User: A tyrosine on a strand of the target, the CRISPR-associated endoribonuclease Cas2 from Desulfobacterales, meets both helices and the strand of this minibinder.

Target: MPRKNTYIISYDISKDRQRARAANTIKDYGIRVQKSVFECRVRPNAFLELMAKLEKIIDPKTDSVLGYLVCEACFKRKQAIGQNTVLEEEDFFVI

Starting binder: MSEREEARRRVRRMVQAAAEYLIRLARAGGVDPEKQKIYIVSLPEGVTAEEVRELLRAAFRRA

Co-folded model of the target and the binder:
């Protein structure tokens, strides 16, 4: 089974109705930690599903939504068998 | 104020809100801000992914 990752979502959504819809949608995946910031512990596919749902809710002319993958490997670096050189990954994904 | 400047200011606020929470996680001993991956659903015209990364780095330097 793919493991769960910790993701942070922040957003700036101008219209109240769309902002409420986005927040309610994100609550199915995680918890609000600040006014416009959520923490979601979900499998990668579920996170991508959430991002796709948010894309359909927001107005791309005025709104912004960013997701941040918390690096759990860095959080648990002590398990490394010496200093591993991890293959480079892209820092940005556009959906 | 231009639409582009307004858009950048709104993105800055959005990124700072996320950075504020990430800084709290880092103070608990668990998060390296340089290793966070950023997924972009939408950014205003004229705001780049590199600008977003730089805003995060700047916020983390102030902490």
């Amino acid at each position: 089974m793919p493991r769960k990752n910790t993701y942070i979502i922040s957003y700036d959504i101008s219209k109240d109705r769309q902002r409420a819809r986005a927040a309610n949608t994100i609550k199915d995946y995680g918890i609000r930690v600040q006014k416009s910031v959520f923490e979601c512990r979900v499998r990668p596919n579920a996170f991508l599903e959430l991002m796709a749902k948010l894309e359909k809710i927001i107005d791309p002319k005025t709104d912004s939504v960013l997701g941040y993958l918390v690096c759990e490997a860095c959080f648990k670096r002590k398990q490394a068998i010496g200093q591993n050189t991890v293959l480079e990954e892209e820092d940005f994904f556009v959906i | 104020m231009s639409e582009r400047e307004e858009a950048r200011r709104r993105v800055r606020r959005m990124v700072q809100a996320a950075a504020e929470y990430l800084i709290r996680l880092a103070r608990a001993g668990g998060v390296d801000p340089e290793k966070q991956k950023i997924y972009i659903v939408s950014l205003p015209e004229g705001v780049t992914a590199e600008e977003v990364r730089e805003l995060l780095r700047a916020a983390f330097r102030r902490a």

How should I read the comparisons?

Reply: All structures and effects on binding here are computed, not measured. Each variant changes the running best binder and is compared with it. That tyrosine is target Tyr68.

User: What does p.Ala49Trp do? This second-helix alanine rests on target Phe92.

Reply: It is predicted to bind worse. Tryptophan still meets only Phe92, so its bulk apparently adds nothing useful.

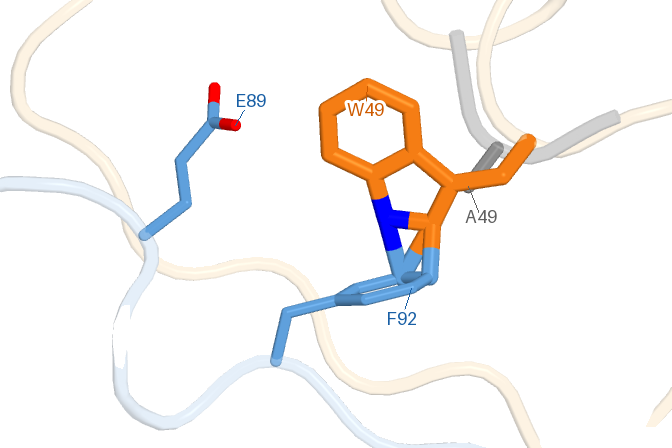
p.Ala49Trp near target Glu89 and Phe92, with the old side chain gray, the new one orange and target residues blue. Only one of the repeated predictions is pictured each time, with dashes for its possible hydrogen bonds; only those that persist from model to model count as bonds in the text.

User: And p.Val15Trp, where the first-helix valine grazes target Leu66 and Tyr68?

Reply: Predicted binding is far worse, and no reliable pose emerges. There is probably no room for the large ring.

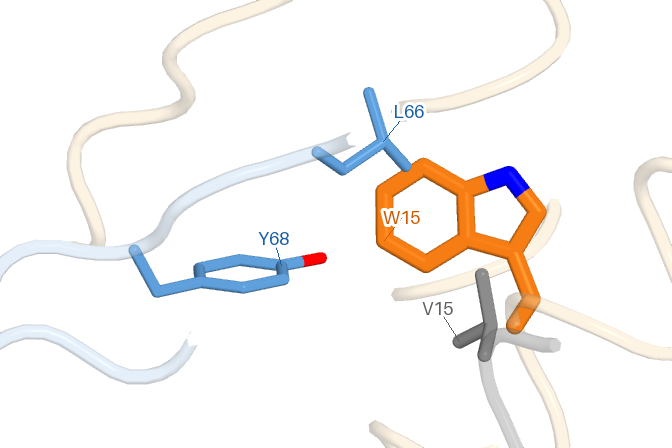
p.Val15Trp beside target Leu66 and Tyr68.

User: What about p.Lys35Arg with p.Ala49Pro? The loop lysine has no lasting target contact, and the alanine touches target Phe92.

Reply: The pair is predicted to bind better and becomes the running best. Arginine brushes target Cys71 and Leu87, while proline keeps Phe92. Proline may steady its helix, but neither replacement can be credited separately.

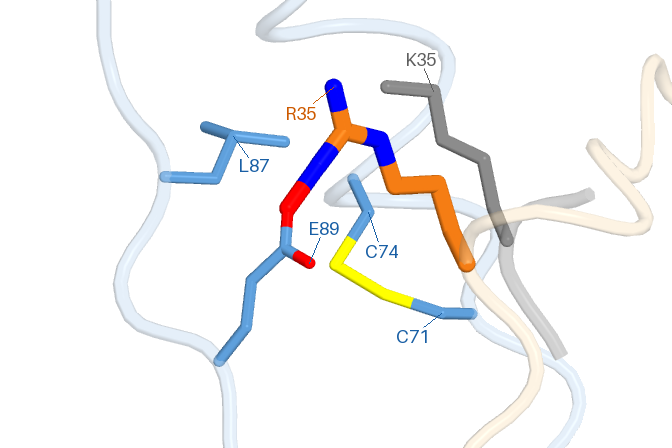
p.Lys35Arg near target Cys71, Cys74, Leu87 and Glu89.

User: In p.Lys37Glu, the loop lysine lies against target Leu69 and shares a backbone hydrogen bond with it. What happens?

Reply: This is predicted to improve binding and is carried forward. Glutamate keeps both interactions and adds target Val94. Binder Ile38 trades backbone bonds with target Asp91 and Phe93 for one with Ile95, so the target's tail may settle more favorably.

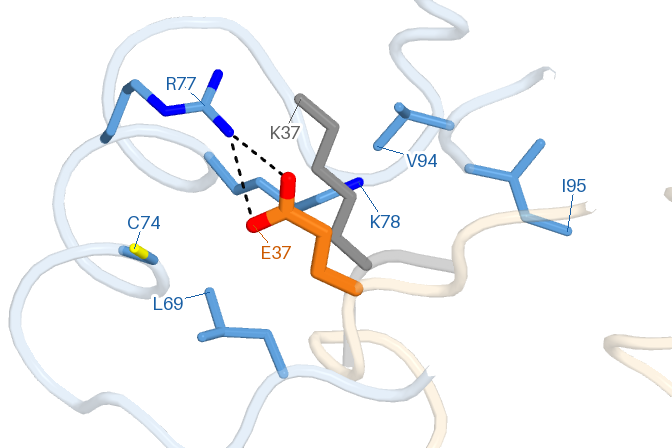
p.Lys37Glu near target Leu69, Arg77, Lys78 and Val94, with the old binder overlaid on the new pose.

User: How does p.Ile38Leu fare? The strand isoleucine contacts target Tyr68 and Ile95, bonding to the latter's backbone.

Reply: It scores far below the running best. The pose moves, and leucine meets target Leu66 and Tyr68 but loses Ile95. Isoleucine's branching near the backbone probably suits this strand better.

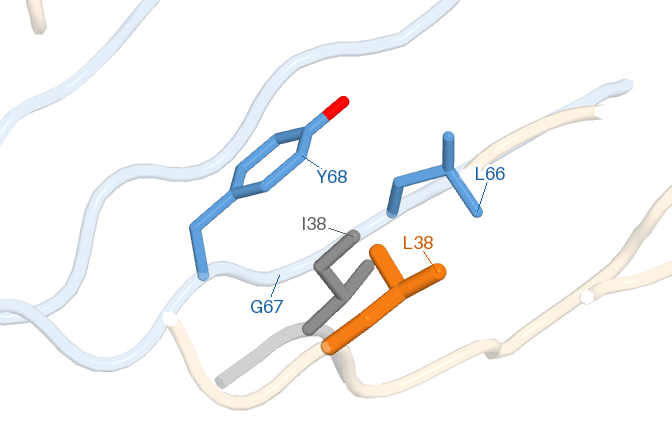
p.Ile38Leu near target Leu66 and Tyr68, with the old binder overlaid on the new pose.

User: Consider p.Glu37Val with p.Ile38Arg. The glutamate touches target Leu69 and Val94, and the isoleucine target Tyr68 and Ile95.

Reply: The model finds this variant much less likely to bind. The binder shifts, both positions lose their backbone bonds, and the new side chains barely reach the target. Arginine may suit the hydrophobic site poorly, though valine could share the blame.

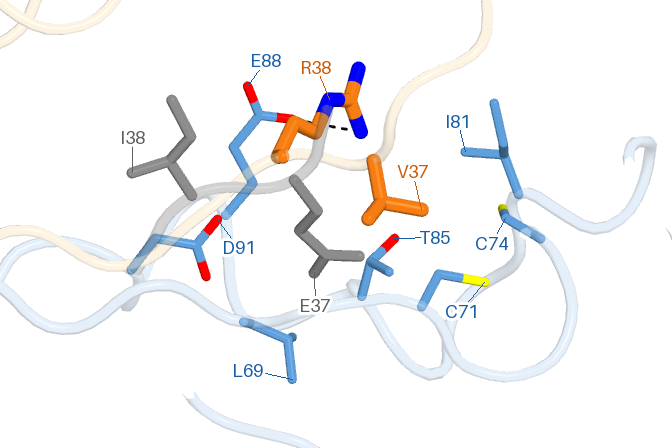
p.Glu37Val and p.Ile38Arg near target Leu69 and Asp91, with the old binder overlaid on the new pose.

User: What about p.Tyr21Glu? This first-helix tyrosine lies on target Ile8, Val33 and Glu39, hydrogen-bonding to the last.

Reply: It is predicted to bind better, making it the running best. Glutamate retains Ile8 and Val33 and hydrogen-bonds to target Gln34, as do binder Ala17, through its backbone, and Glu20. Binder Arg24 forms a salt bridge with target Glu39. Removing the ring plausibly lets this polar network form.

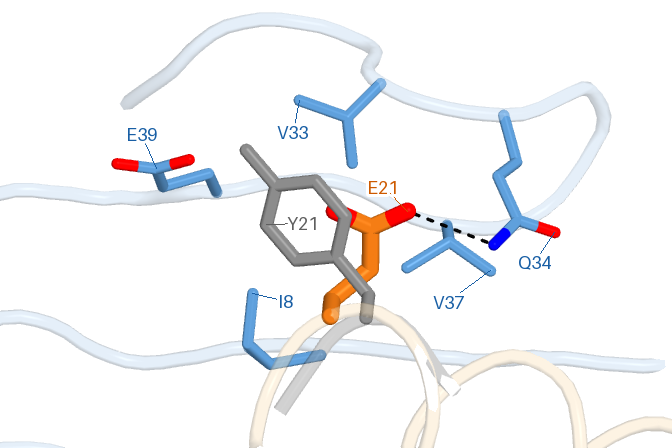
p.Tyr21Glu among target Ile8, Val33, Gln34 and Glu39.

User: And p.Ala18Leu with p.Leu22Ile? Both first-helix residues touch target Tyr68, and the leucine also reaches target Ile8 and Val70.

Reply: Together they are predicted to impair binding severely. Position 18 adds target Ile8, Ser10 and Leu66, but position 22 keeps only Tyr68. The pose shifts, and binder Glu20 and Glu21 lose their bonds to target Gln34. Extra bulk may displace the helix, though neither replacement is isolated.

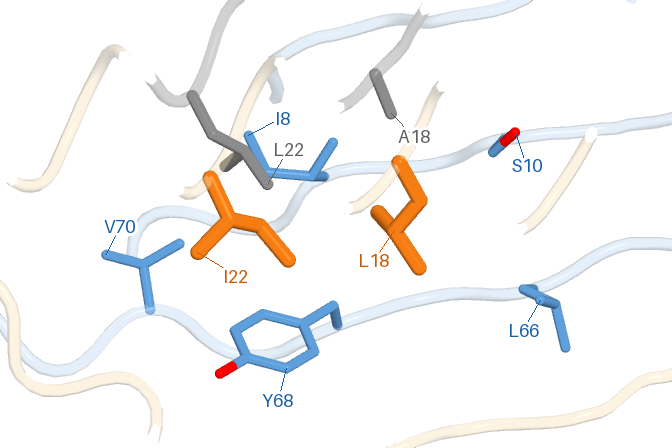
p.Ala18Leu and p.Leu22Ile near target Ile8, Leu66, Tyr68 and Val70.

User: What does p.Val41Pro do? The strand valine contacts target Met51, Glu55 and Val65, pairing with Val65's backbone.

Reply: Predicted binding is far worse. The binder moves, losing that backbone bond and the Glu55 contact. Proline has no amide hydrogen to donate, which likely disrupts strand pairing.

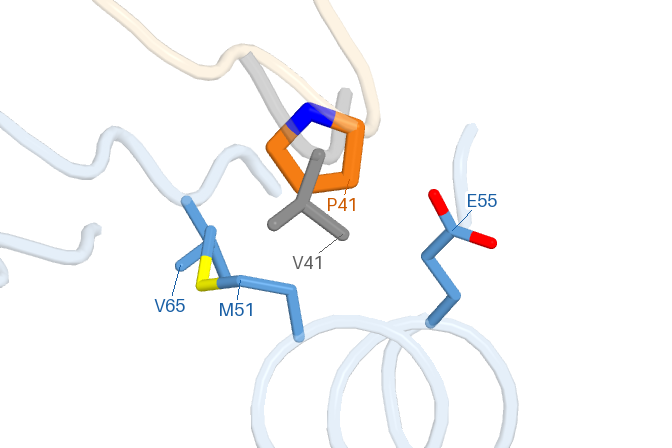
p.Val41Pro near target Met51, Glu55 and Val65, with the old binder overlaid on the new pose.

User: How about p.Leu43Phe, where the loop leucine skims target Pro60, Asp63, Ser64 and Leu66?

Reply: It scores far below the running best. Phenylalanine settles on Leu66, while binder Arg24 loses its salt bridge and binder Tyr39 leaves target Tyr7. The ring may disturb the wider fit.

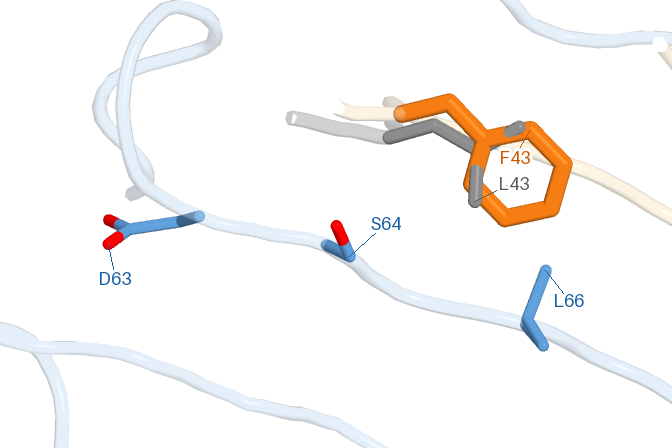
p.Leu43Phe near target Asp63, Ser64 and Leu66.

User: Suppose p.Glu34Ser accompanies p.Ile38Leu. The loop glutamate grazes target Asn84, and the isoleucine contacts target Tyr68 and Ile95.

Reply: This variant is predicted to bind worse. Serine brushes target Leu87 and Glu90. Leucine again loses Ile95, but now forms backbone bonds with target Asp91 and Phe93, perhaps explaining the smaller setback than with leucine alone.

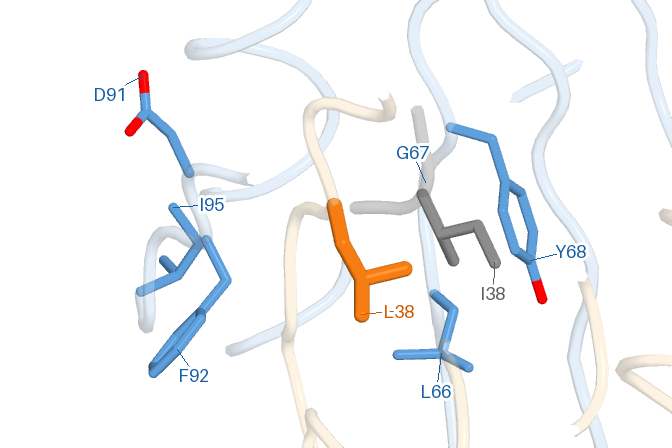
p.Ile38Leu near target Tyr68, Asp91, Phe92 and Ile95.

User: And p.Gln36Ser? The loop glutamine rests on target Tyr68 and hydrogen-bonds to the backbone of target Leu69.

Reply: By the model, it is less likely to bind. Serine preserves the bond but loses Tyr68, suggesting that glutamine's length matters.

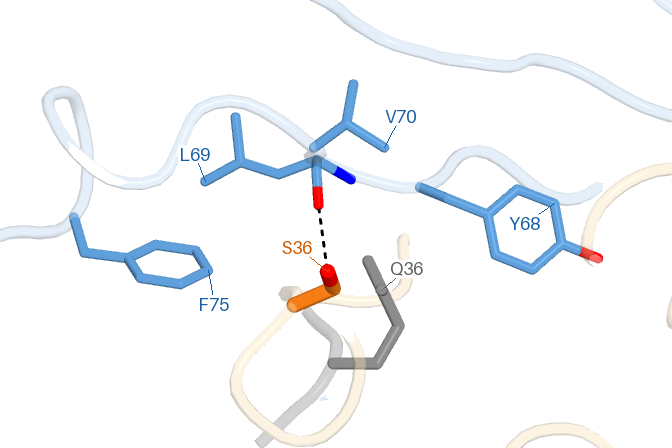
p.Gln36Ser beside target Tyr68 and Leu69.

User: What about p.Arg10Glu with p.Glu34Gln? The first-helix arginine forms a salt bridge with target Asp12, and the glutamate grazes target Asn84.

Reply: The pair is predicted to bind far worse. The new glutamate puts negative charge beside Asp12, while glutamine only brushes target Thr85 and Leu87. Repulsion is the likely cause, although the effects are not separated.

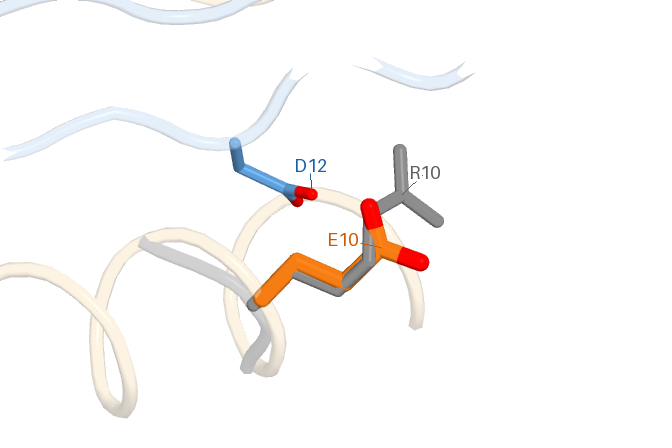
p.Arg10Glu beside target Asp12, with the old binder overlaid on the new pose.

User: How does p.Ala17Leu compare? The first-helix alanine's backbone hydrogen-bonds to target Gln34.

Reply: Predicted binding is about the same, so the running best stays. Leucine loses that bond but touches target Val37, possibly an even trade.

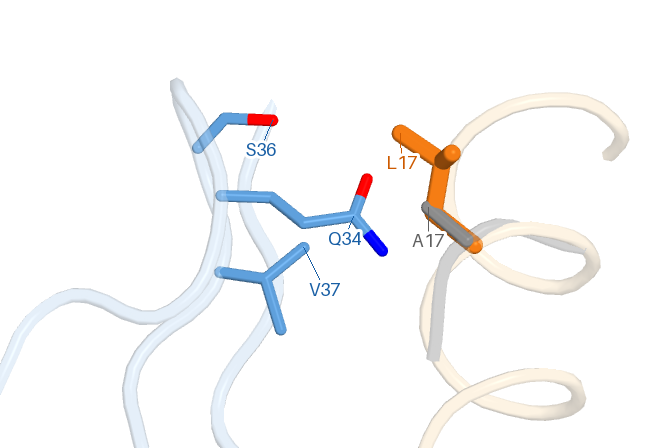
p.Ala17Leu near target Gln34 and Val37.

User: And p.Glu21Asp? The glutamate contacts target Ile8, Val33 and Gln34, hydrogen-bonding to the last.

Reply: It scores roughly level with the running best and is not adopted. Aspartate loses Val33 but retains Ile8 and the Gln34 bond, which may matter more than length.

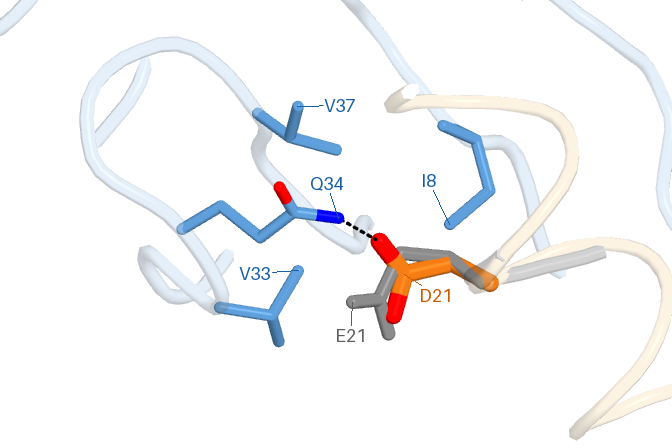
p.Glu21Asp near target Ile8, Val33 and Gln34.

User: What does p.Ile40Leu do? This strand isoleucine touches target Leu66 and Ile95 and pairs with the backbone of target Phe93.

Reply: It is predicted to impair binding greatly. Leucine keeps Leu66 and the backbone bond but loses Ile95, and binder Met14 and Gln36 lose hydrogen bonds. Shape seems to matter beyond hydrophobicity.

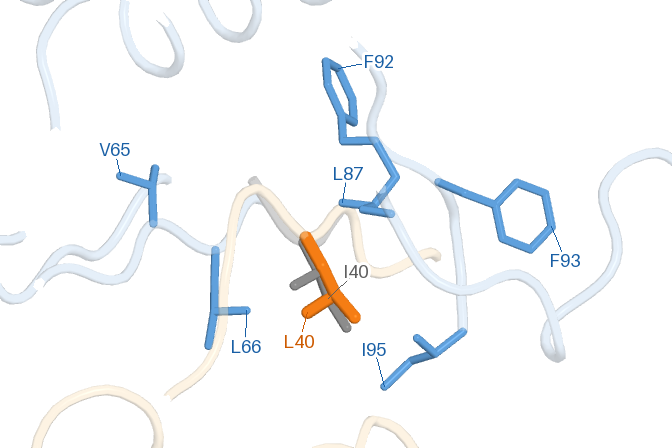
p.Ile40Leu near target Leu66, Phe93 and Ile95.

User: And p.Leu22Met with p.Ile38Tyr? The leucine contacts target Ile8, Tyr68 and Val70, and the isoleucine target Tyr68 and Ile95.

Reply: This variant scores far below the running best. The pose shifts, and both new side chains retain only Tyr68. Either could be spoiling a close fit.

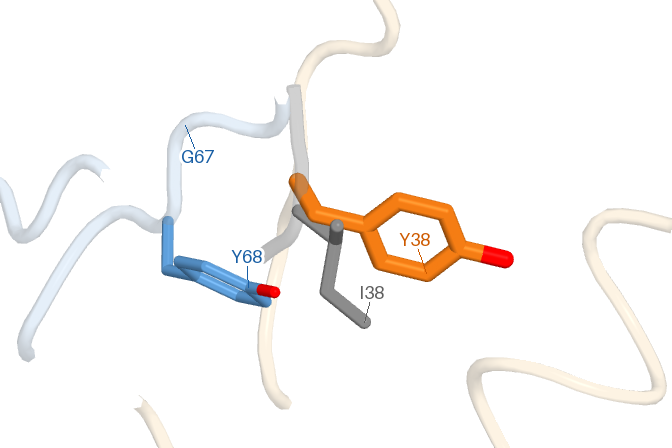
p.Ile38Tyr beside target Gly67 and Tyr68, with the old binder overlaid on the new pose.

User: Which design is best overall?

Reply: The one carrying p.Tyr21Glu, p.Lys35Arg, p.Lys37Glu and p.Ala49Pro. It is predicted to bind far better than the start, with a confidently modelled interface.

Final binder: MSEREEARRRVRRMVQAAAEELIRLARAGGVDPERQEIYIVSLPEGVTPEEVRELLRAAFRRA

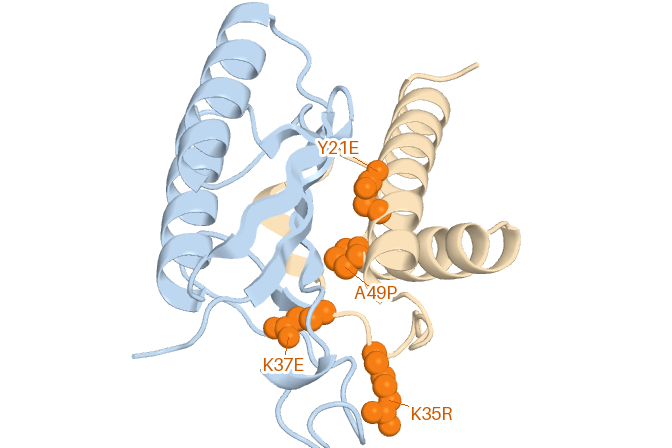
The whole final complex, with the target pale blue, the binder pale orange and the changed side chains as orange spheres.

User: What does this target want from a binder?

Reply: The predictions favor a binder strand and adjoining loop that pair with the backbone of target Val65, Gly67 and Leu69, and with the target's tail. On the binder, they favor isoleucine at 38 and 40 against target Ile95, valine at 41, glutamine at 36 and glutamate at 37. Binder Tyr39, never replaced, lies against target Tyr7, Phe47 and Leu48.

Along the binder's first helix, Met14, Ala18 and Leu22 cover the largely hydrophobic face around target Ile8, Leu66 and Tyr68. The predictions favor polar partners at its rim: binder Arg10 for target Asp12, binder Arg24 for target Glu39, and glutamate or aspartate at binder position 21 for target Gln34.

They disfavor large rings at binder positions 15, 43 and 49, proline at 41, leucine in place of the strand isoleucines and, probably, negative charge facing target Asp12.